# Shaping a nanobody against a Streptomyces plasmid stabilization protein

One isoleucine stands out on the target, a plasmid stabilization protein from Streptomyces. Sitting on a strand, it offers both a backbone hydrogen bond and a nonpolar side chain to the starting nanobody.

Target sequence: MSHAIAVIATAAAKRLDALAPAAHEAVEQLRRELEDNPRLGVLRGSRGAAGSQVVYRTRIEPRPGTQGLTVVYVYTYAPRPPAVVIISVTPDDPADEPWL

Starting nanobody: EVQLVESGGGLVQPGGSLRLSCAASGFPFGFFFMSWVRQAPGKGLEWIGRIDTGGSTAYNPSLKSLVTISRDNSKNTLYLQMNSLRAEDTATYYCARVAVDIDDSGNIIIVGMDYWGQGTTVTVSS

The two are predicted to dock like this:
């Protein structure tokens, strides 16, 4: 089994900082899953120079008090070790963030 | 809200050791690179080191032999172990959340440090 580090990029982190605390806990659970299984999401393609970033989408299902979240991440072999980088976190319904 | 709270500072004698803690809340700690920075009285900021989400570290070369950064993602806590302390290590010690991005080649790049704790003061004096 290969392992990867998981990290969140600045734009996604900004979005996440605005979400309710329950969303943070759900994203943290996804982190642990991604470190063990970086390819768990639905393959969406590749991007970057020579397609070096493999793009996946996954979902955090709705829970009591929170909406589901759509998470886009890239899986890359540079830097070492291999990394999963969350590039987008989007609530399924903005009404869960009444200040938006 | 993102919060970082340092603790464990205090008075130590030269040659002593001290372990600082940084308790993180309000964000999924395990997704973030973390850093320690210090500021001696009347001086500028001095970077100590950084730790990635998997525990790999990079240090200021001038401090590498004196410090060890570690983290416990299950406790949302960052640690700084300091050994063989000297009067010049007297400073306020801050933990900071590291902001990253990904470049066209898939490399993780450091953008800066976006949230800082209030710091904990270490005084090394006989």
């Amino acid at each position: 089994m290969s392992h990867a580090i998981a990290v969140i990029a600045t734009a996604a982190a900004k979005r996440l900082d605005a979400l309710a605390p329950a969303a943070h806990e759900a994203v943290e659970q996804l982190r642990r899953e991604l470190e063990d299984n970086p390819r768990l999401g639905v393959l969406r393609g590749s991007r970057g120079a020579a397609g070096s970033q493999v793009v996946y989408r996954t979902r955090i299902e709705p829970r009591p008090g929170t909406q589901g979240l759509t998470v886009v991440y890239v899986y890359t072999y540079a830097p070492r070790p291999p990394a999963v980088v969350i590039i987008s976190v989007t609530p399924d319904d903005p009404a869960d963030e009444p200040w938006l | 809200e993102v919060q970082l709270v340092e603790s464990g500072g205090g008075l130590v004698q030269p040659g002593g050791s001290l372990r600082l803690s940084c308790a993180a809340s309000g964000f999924p700690f395990g997704f973030f690179f973390m850093s320690w920075v210090r500021q001696a009285p009347g001086k500028g900021l001095e970077w100590i080191g950084r730790i990635d989400t998997g525990g790999s570290t990079a240090y200021n070369p001038s401090l590498k032999s004196l410090v060890t950064i570690s983290r416990d993602n299950s406790k949302n806590t960052l640690y700084l172990q300091m050994n063989s302390l000297r009067a010049e290590d007297t400073a306020t010690y801050y933990c900071a959340r590291v902001a990253v991005d990904i470049d066209d080649s898939g490399n993780i790049i450091i953008v800066g440090m976006d949230y800082w704790g209030q710091g904990t003061t270490v005084t090394v004096s006989s």

That isoleucine is target I8; numbering runs sequentially along each chain, without an antibody scheme. The structures and binding effects below, however plausible, are computed rather than measured. Each mutant is compared with the template, the best design so far. CDR1, CDR2 and CDR3 are the nanobody's binding loops.

## D101E, I102V, S105W and N107Y

What do these four CDR3 substitutions do?

They are expected to help, and the mutant becomes the template. Binder W105 trades a backbone hydrogen bond to target S52 for packing against target A49, while Y107 settles on target A78. Binder V102 exchanges target T76 for V85, and E101 stays peripheral. The aromatic rings may add useful surface, though no substitution is tested alone.

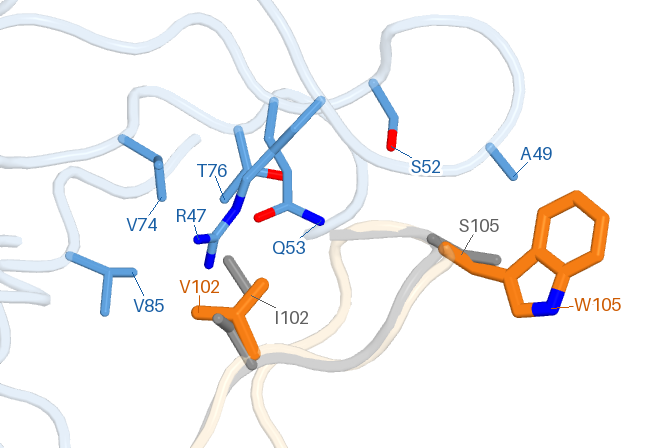
I102V and S105W near target A49, Q53 and V85, with old side chains gray, new ones orange and target residues blue. Dashes in these pictures mark polar contacts in a single prediction; some don't hold up in repeat predictions, and the text doesn't count them.

## A58D, D104P, W105S and Y107G

How do three CDR3 changes fare alongside an aspartate in CDR2?

The set is expected to hurt badly. Proline has no backbone NH, which may explain why binder position 104 loses its hydrogen bond with target A49. Packing on target A49 and A78 disappears with the rings, and binder D58 finds no steady partner.

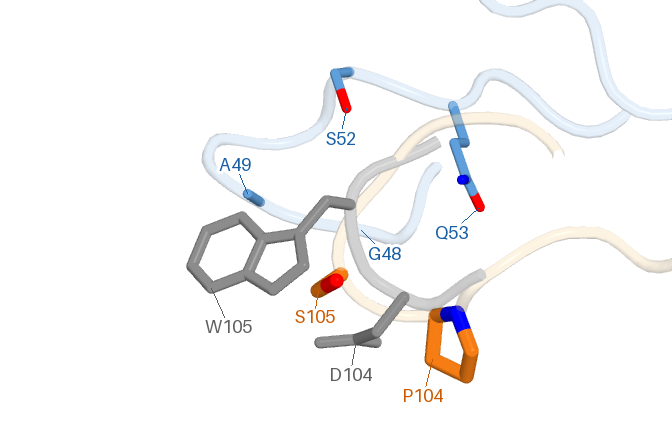
D104P and W105S beside target G48, A49, S52 and Q53.

## G106V

What happens when this CDR3 glycine becomes valine?

This substitution alone is expected to hurt severely. Binder G106 hydrogen-bonds through its backbone to target T76, whereas the mutant cannot be placed reliably. The loop probably needs glycine's small size or its unusual backbone angles.

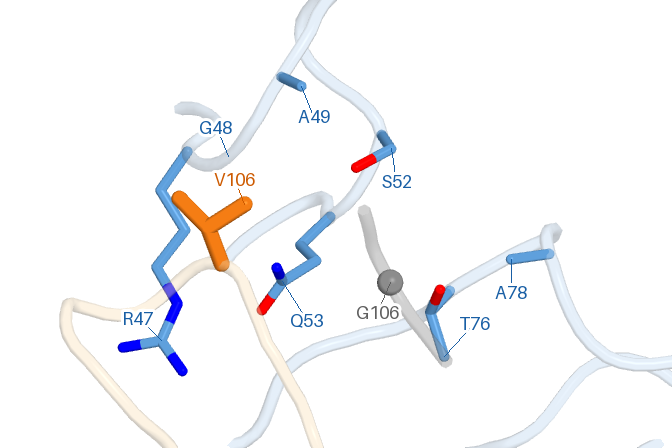
G106V laid onto the template's pose, near target S52, Q53, T76 and A78.

## F27N, T53V, W105T and Y115K

What comes of changing all three loops?

Together these substitutions are expected to hurt greatly. Binder V53 lacks the hydroxyl that bonds to the backbone of target A6, T105 gives up packing on target A49, and F31 loses its backbone bond with target I8. Binder N27 gains a hydrogen bond to target D17, apparently too little compensation.

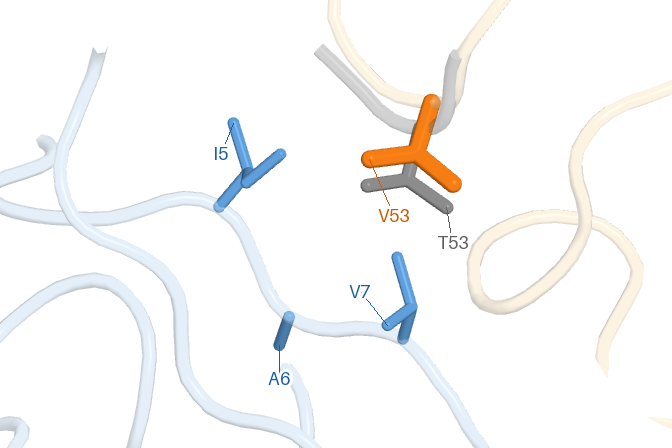
T53V against target I5, A6 and V7.

## G54L

How does a leucine fare in CDR2?

It is expected to hurt. Where glycine only grazes target I5, leucine rests against both H3 and I5. In CDR3, however, the bond to target T76 and packing on target A78 vanish. Other contacts appear, so this exchange does not clearly explain the result.

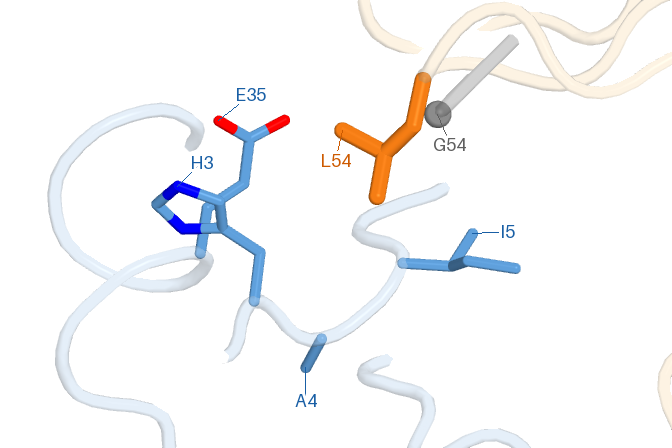
G54L near target H3, A4, I5 and E35.

## P28L, A99R, V100A and Y115R

What follows from enlarging three side chains and trimming another?

The combination is expected to hurt considerably. Binder L28 covers more of the target helix and R99 meets target T10, but A100 loses the backbone bonds to that threonine. The bond between binder F31 and target I8 also goes. Extra packing seems a poor substitute for backbone pairing.

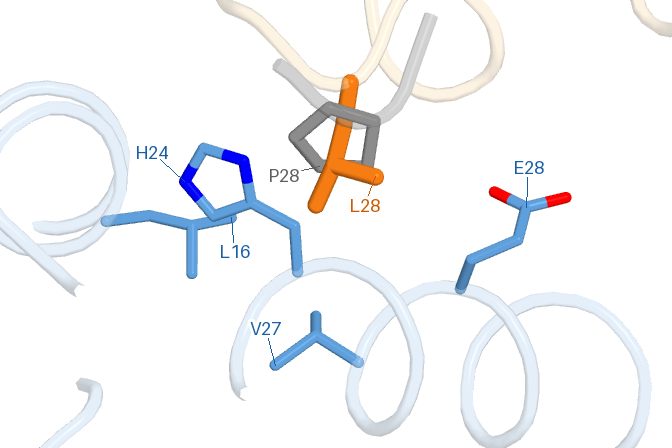
P28L beside target L16, H24, V27 and E28.

## G26D, P28A, F31L and V100I

What does reworking CDR1 do, with an isoleucine in CDR3?

It is expected to help, and all four substitutions enter the template. Binder L31 touches less than phenylalanine but keeps target I8, V27 and R31. The backbone of binder F29 and G30 now bonds to target E28, with G30 also reaching target R31, while I100 lies along target V7 to A9. Bonds to target H24 and T76 are lost. Smaller side chains at binder positions 28 and 31 may let CDR1 sit closer to the helix.

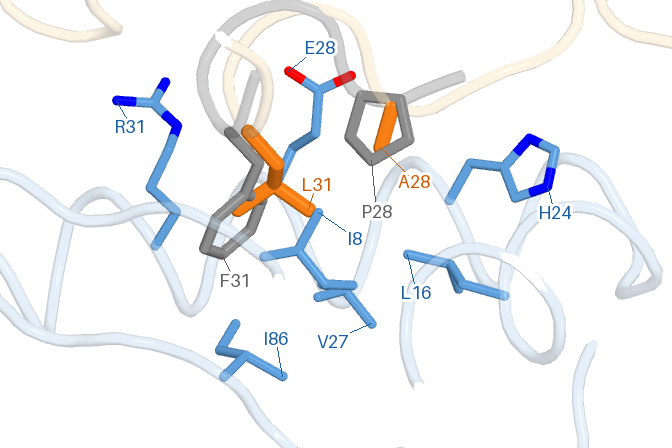
F31L and P28A among target I8, H24, V27, E28 and R31.

## A28P, L31F, I100V and Y107N

What if four positions regain their starting residues?

Reverting them is expected to hurt sharply. Binder F31 reaches target A6 and I86 again, yet the CDR1 backbone bonds to target E28 and R31 disappear. The seating of the loop may matter more than the reach of one side chain.

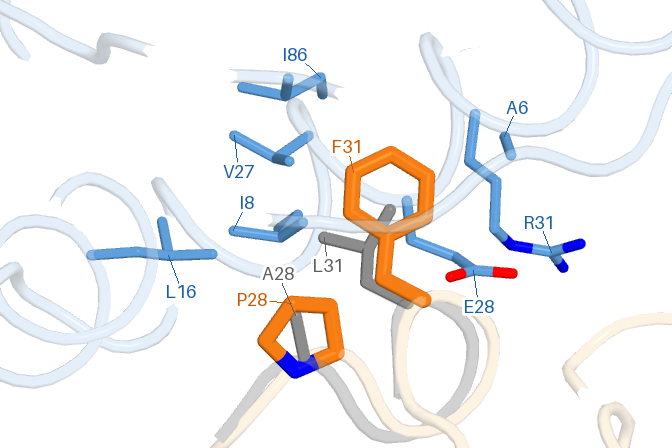
L31F and A28P near target I8, L16, E28 and R31.

## L31W, I100Y, D103N and G106S

How do two large aromatics fare with two subtler changes?

They are expected to hurt heavily, and no dependable pose emerges. In the template, binder L31 and I100 pair with the backbone of target I8 and T10. Large rings might crowd those positions, but replacing binder G106 could be enough by itself.

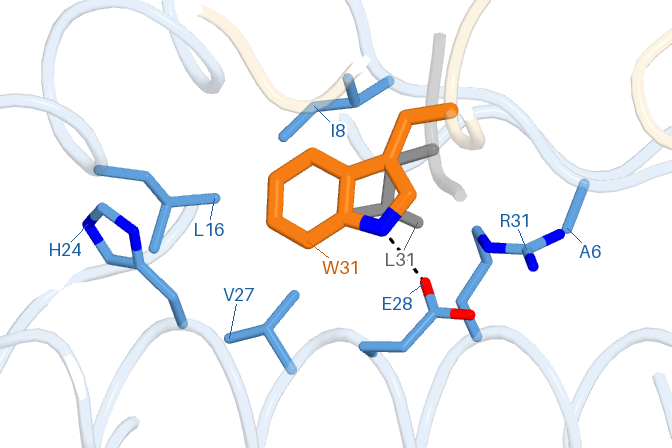
L31W near target I8, V27, E28 and R31.

## L31F, F32P, E101L and V102T

What results from changing adjacent pairs in CDR1 and CDR3?

These changes are expected to hurt a great deal, leaving the binder's placement uncertain. Proline removes the ring that binder F32 lays against target I8 and A13, and it may distort the neighboring backbone. Its share of the effect cannot be separated.

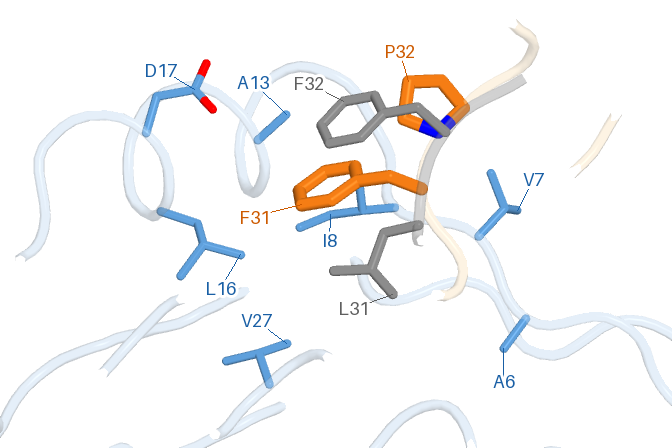
L31F and F32P overlaid on the template's pose, near target I8, A13 and V27.

## L31F, V102I, W105S and Y107G

What if CDR1 gains a ring while CDR3 sheds two?

The exchange is expected to hurt markedly. Binder F31 and I102 touch more nonpolar surface, but S105 no longer rests on target A49. Binder A28 also loses its helix packing, and F29 its bond to target E28, again suggesting that phenylalanine unsettles CDR1.

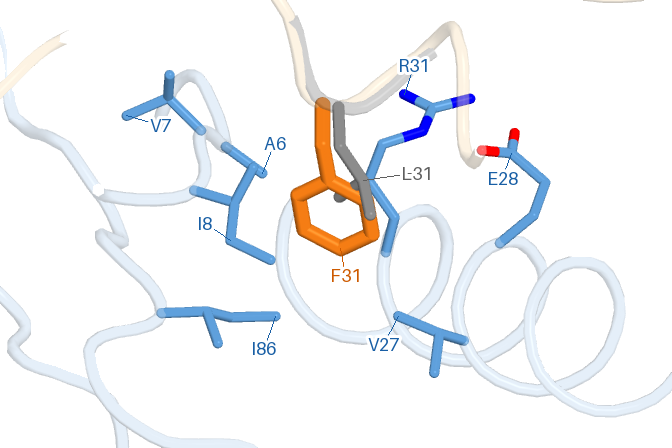
L31F among target I8, V27, E28, R31 and I86.

## F33Y, E101M, W105L and G106A

What do an added hydroxyl and three nonpolar replacements bring?

The group is expected to hurt severely, and its modelled contacts are unreliable. In the template, binder F33 covers target I5 and V7, a greasy patch that may suit a hydroxyl poorly. Even alanine may be too much at binder position 106.

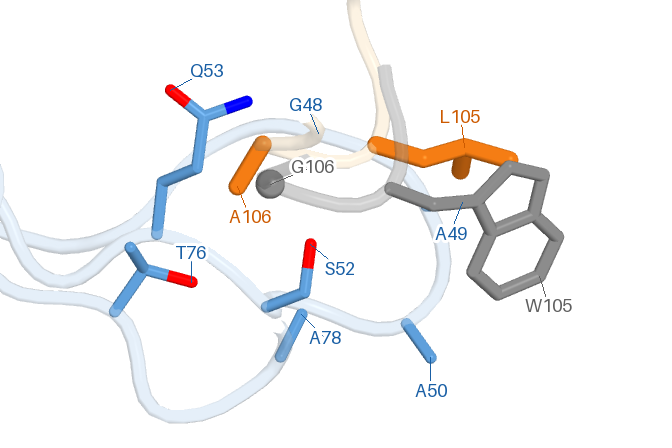
G106A and W105L placed on the template's pose, near target A49, Q53 and T76.

## F33R, T53N, E101A and G106L

How do arginine and asparagine fare along the target strand, alongside two CDR3 changes?

This set is expected to hurt greatly, with no convincing pose. Arginine would bring charge to target I5 and V7, and asparagine may not reproduce threonine's bond to target A6. The loss of binder G106 confounds both explanations.

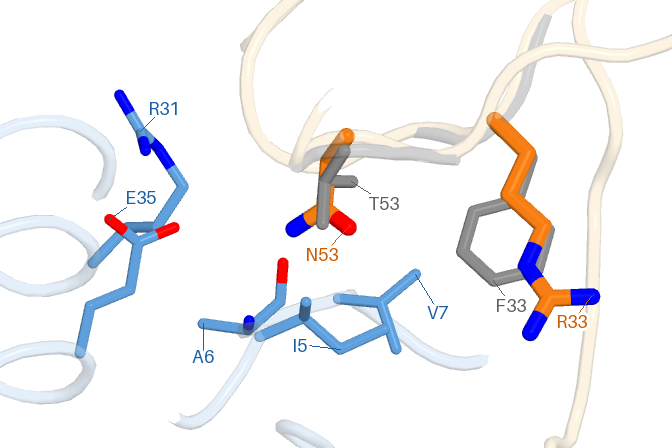
T53N and F33R superimposed on the template's pose, beside target I5, A6 and V7.

## F29I, G30Q, D104N and G106L

What happens when two glycines and nearby residues change?

The substitutions are expected to hurt badly, and the complex cannot be modelled confidently. The template uses the backbone of F29 and G30 to hold target E28, and that of D104 to hold target A49. New side chains could disturb such bonds by reshaping the loops.

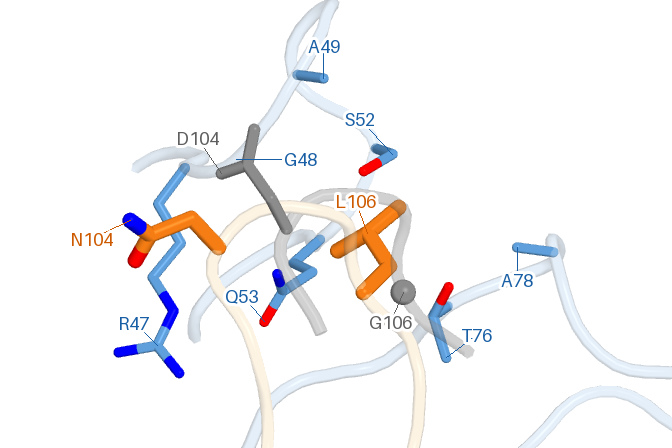
G106L and D104N laid onto the template's pose, near target A49, S52 and T76.

## D26N, A28Q, L31I and T53M

What is the effect of these changes, confined to CDR1 and CDR2?

They are expected to hurt substantially, and the pose is uncertain. Methionine removes the hydroxyl that bonds to target A6. Glutamine adds bulk by the target helix, and isoleucine branches closer to the backbone than leucine. Any of these might contribute.

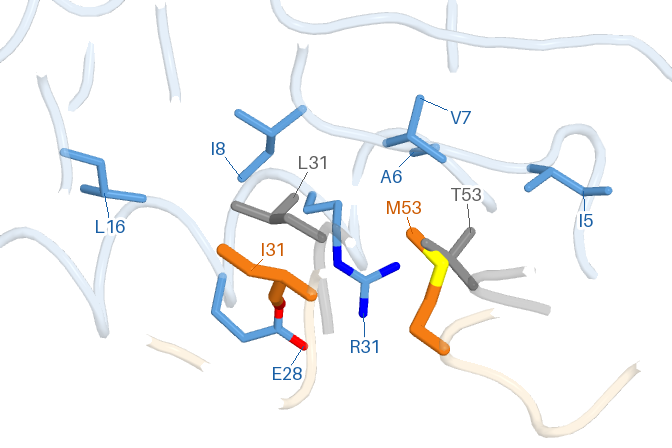
L31I and T53M overlaid on the template's pose, near target A6, V7, I8 and R31.

## I100V

What does restoring this CDR3 valine do by itself?

It is expected to help, and it is carried forward. Binder V100 keeps its backbone bonds to target T10 and its packing on target V7, while releasing I8 and A9. Binder E101 gains a bond to target T10, and G106 regains one to target T76. The shorter side chain may let CDR3 settle, so the earlier gain with V100I probably comes from the accompanying CDR1 substitutions.

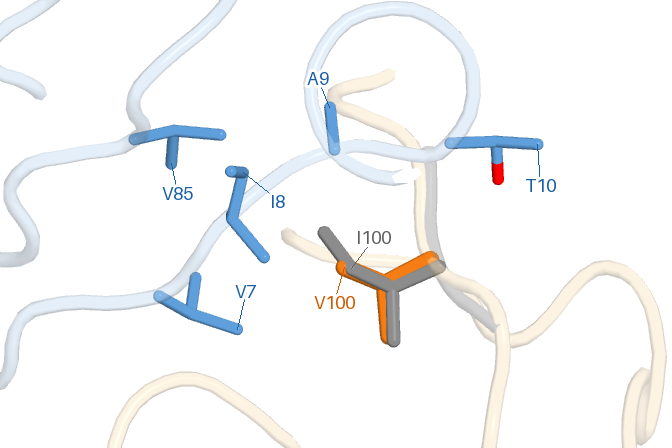
I100V beside target V7, I8, A9, T10 and V85.

## What this target wants from a binder

The I100V mutant is the best design overall, predicted to be far better than the start and with a confidently modelled interface. It carries G26D, P28A, F31L, D101E, I102V, S105W and N107Y.

Final nanobody: EVQLVESGGGLVQPGGSLRLSCAASDFAFGLFFMSWVRQAPGKGLEWIGRIDTGGSTAYNPSLKSLVTISRDNSKNTLYLQMNSLRAEDTATYYCARVAVEVDDWGYIIIVGMDYWGQGTTVTVSS

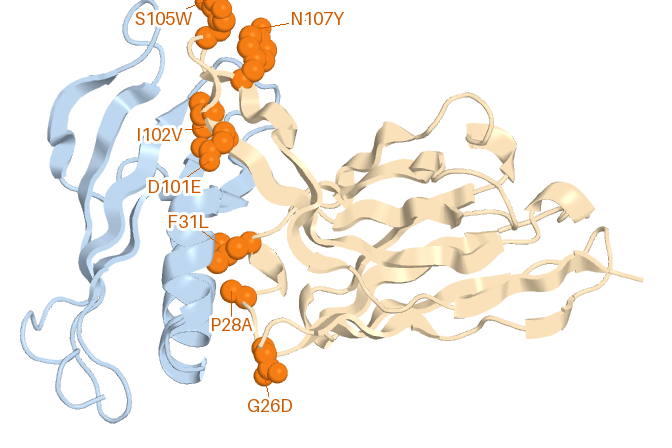
The final complex, with the target pale blue, the binder pale orange and side chains that differ from the start as orange spheres.

The predictions favor backbone pairing with target I8 and T10, supported by leucine at binder position 31 and valine at 100. Around this core, binder F32 and F33 cover nonpolar surface, T53 offers a hydroxyl to target A6, and R97 forms a salt bridge with target D17.

At the helix, they favor a compact CDR1, with small residues at binder positions 28 and 30 and backbone bonds to target E28. In CDR3 they favor D104 paired with target A49, aromatics at 105 and 107 against target A49 and A78, and glycine at 106.

Single substitutions argue against valine at binder position 106, leucine at 54 and isoleucine at 100. Grouped substitutions, less decisively, discourage rings at 31, prolines at 32 or 104, and removing the hydroxyl at 53 or the ring at 105. Added bulk is best avoided wherever it is predicted to cost backbone pairing.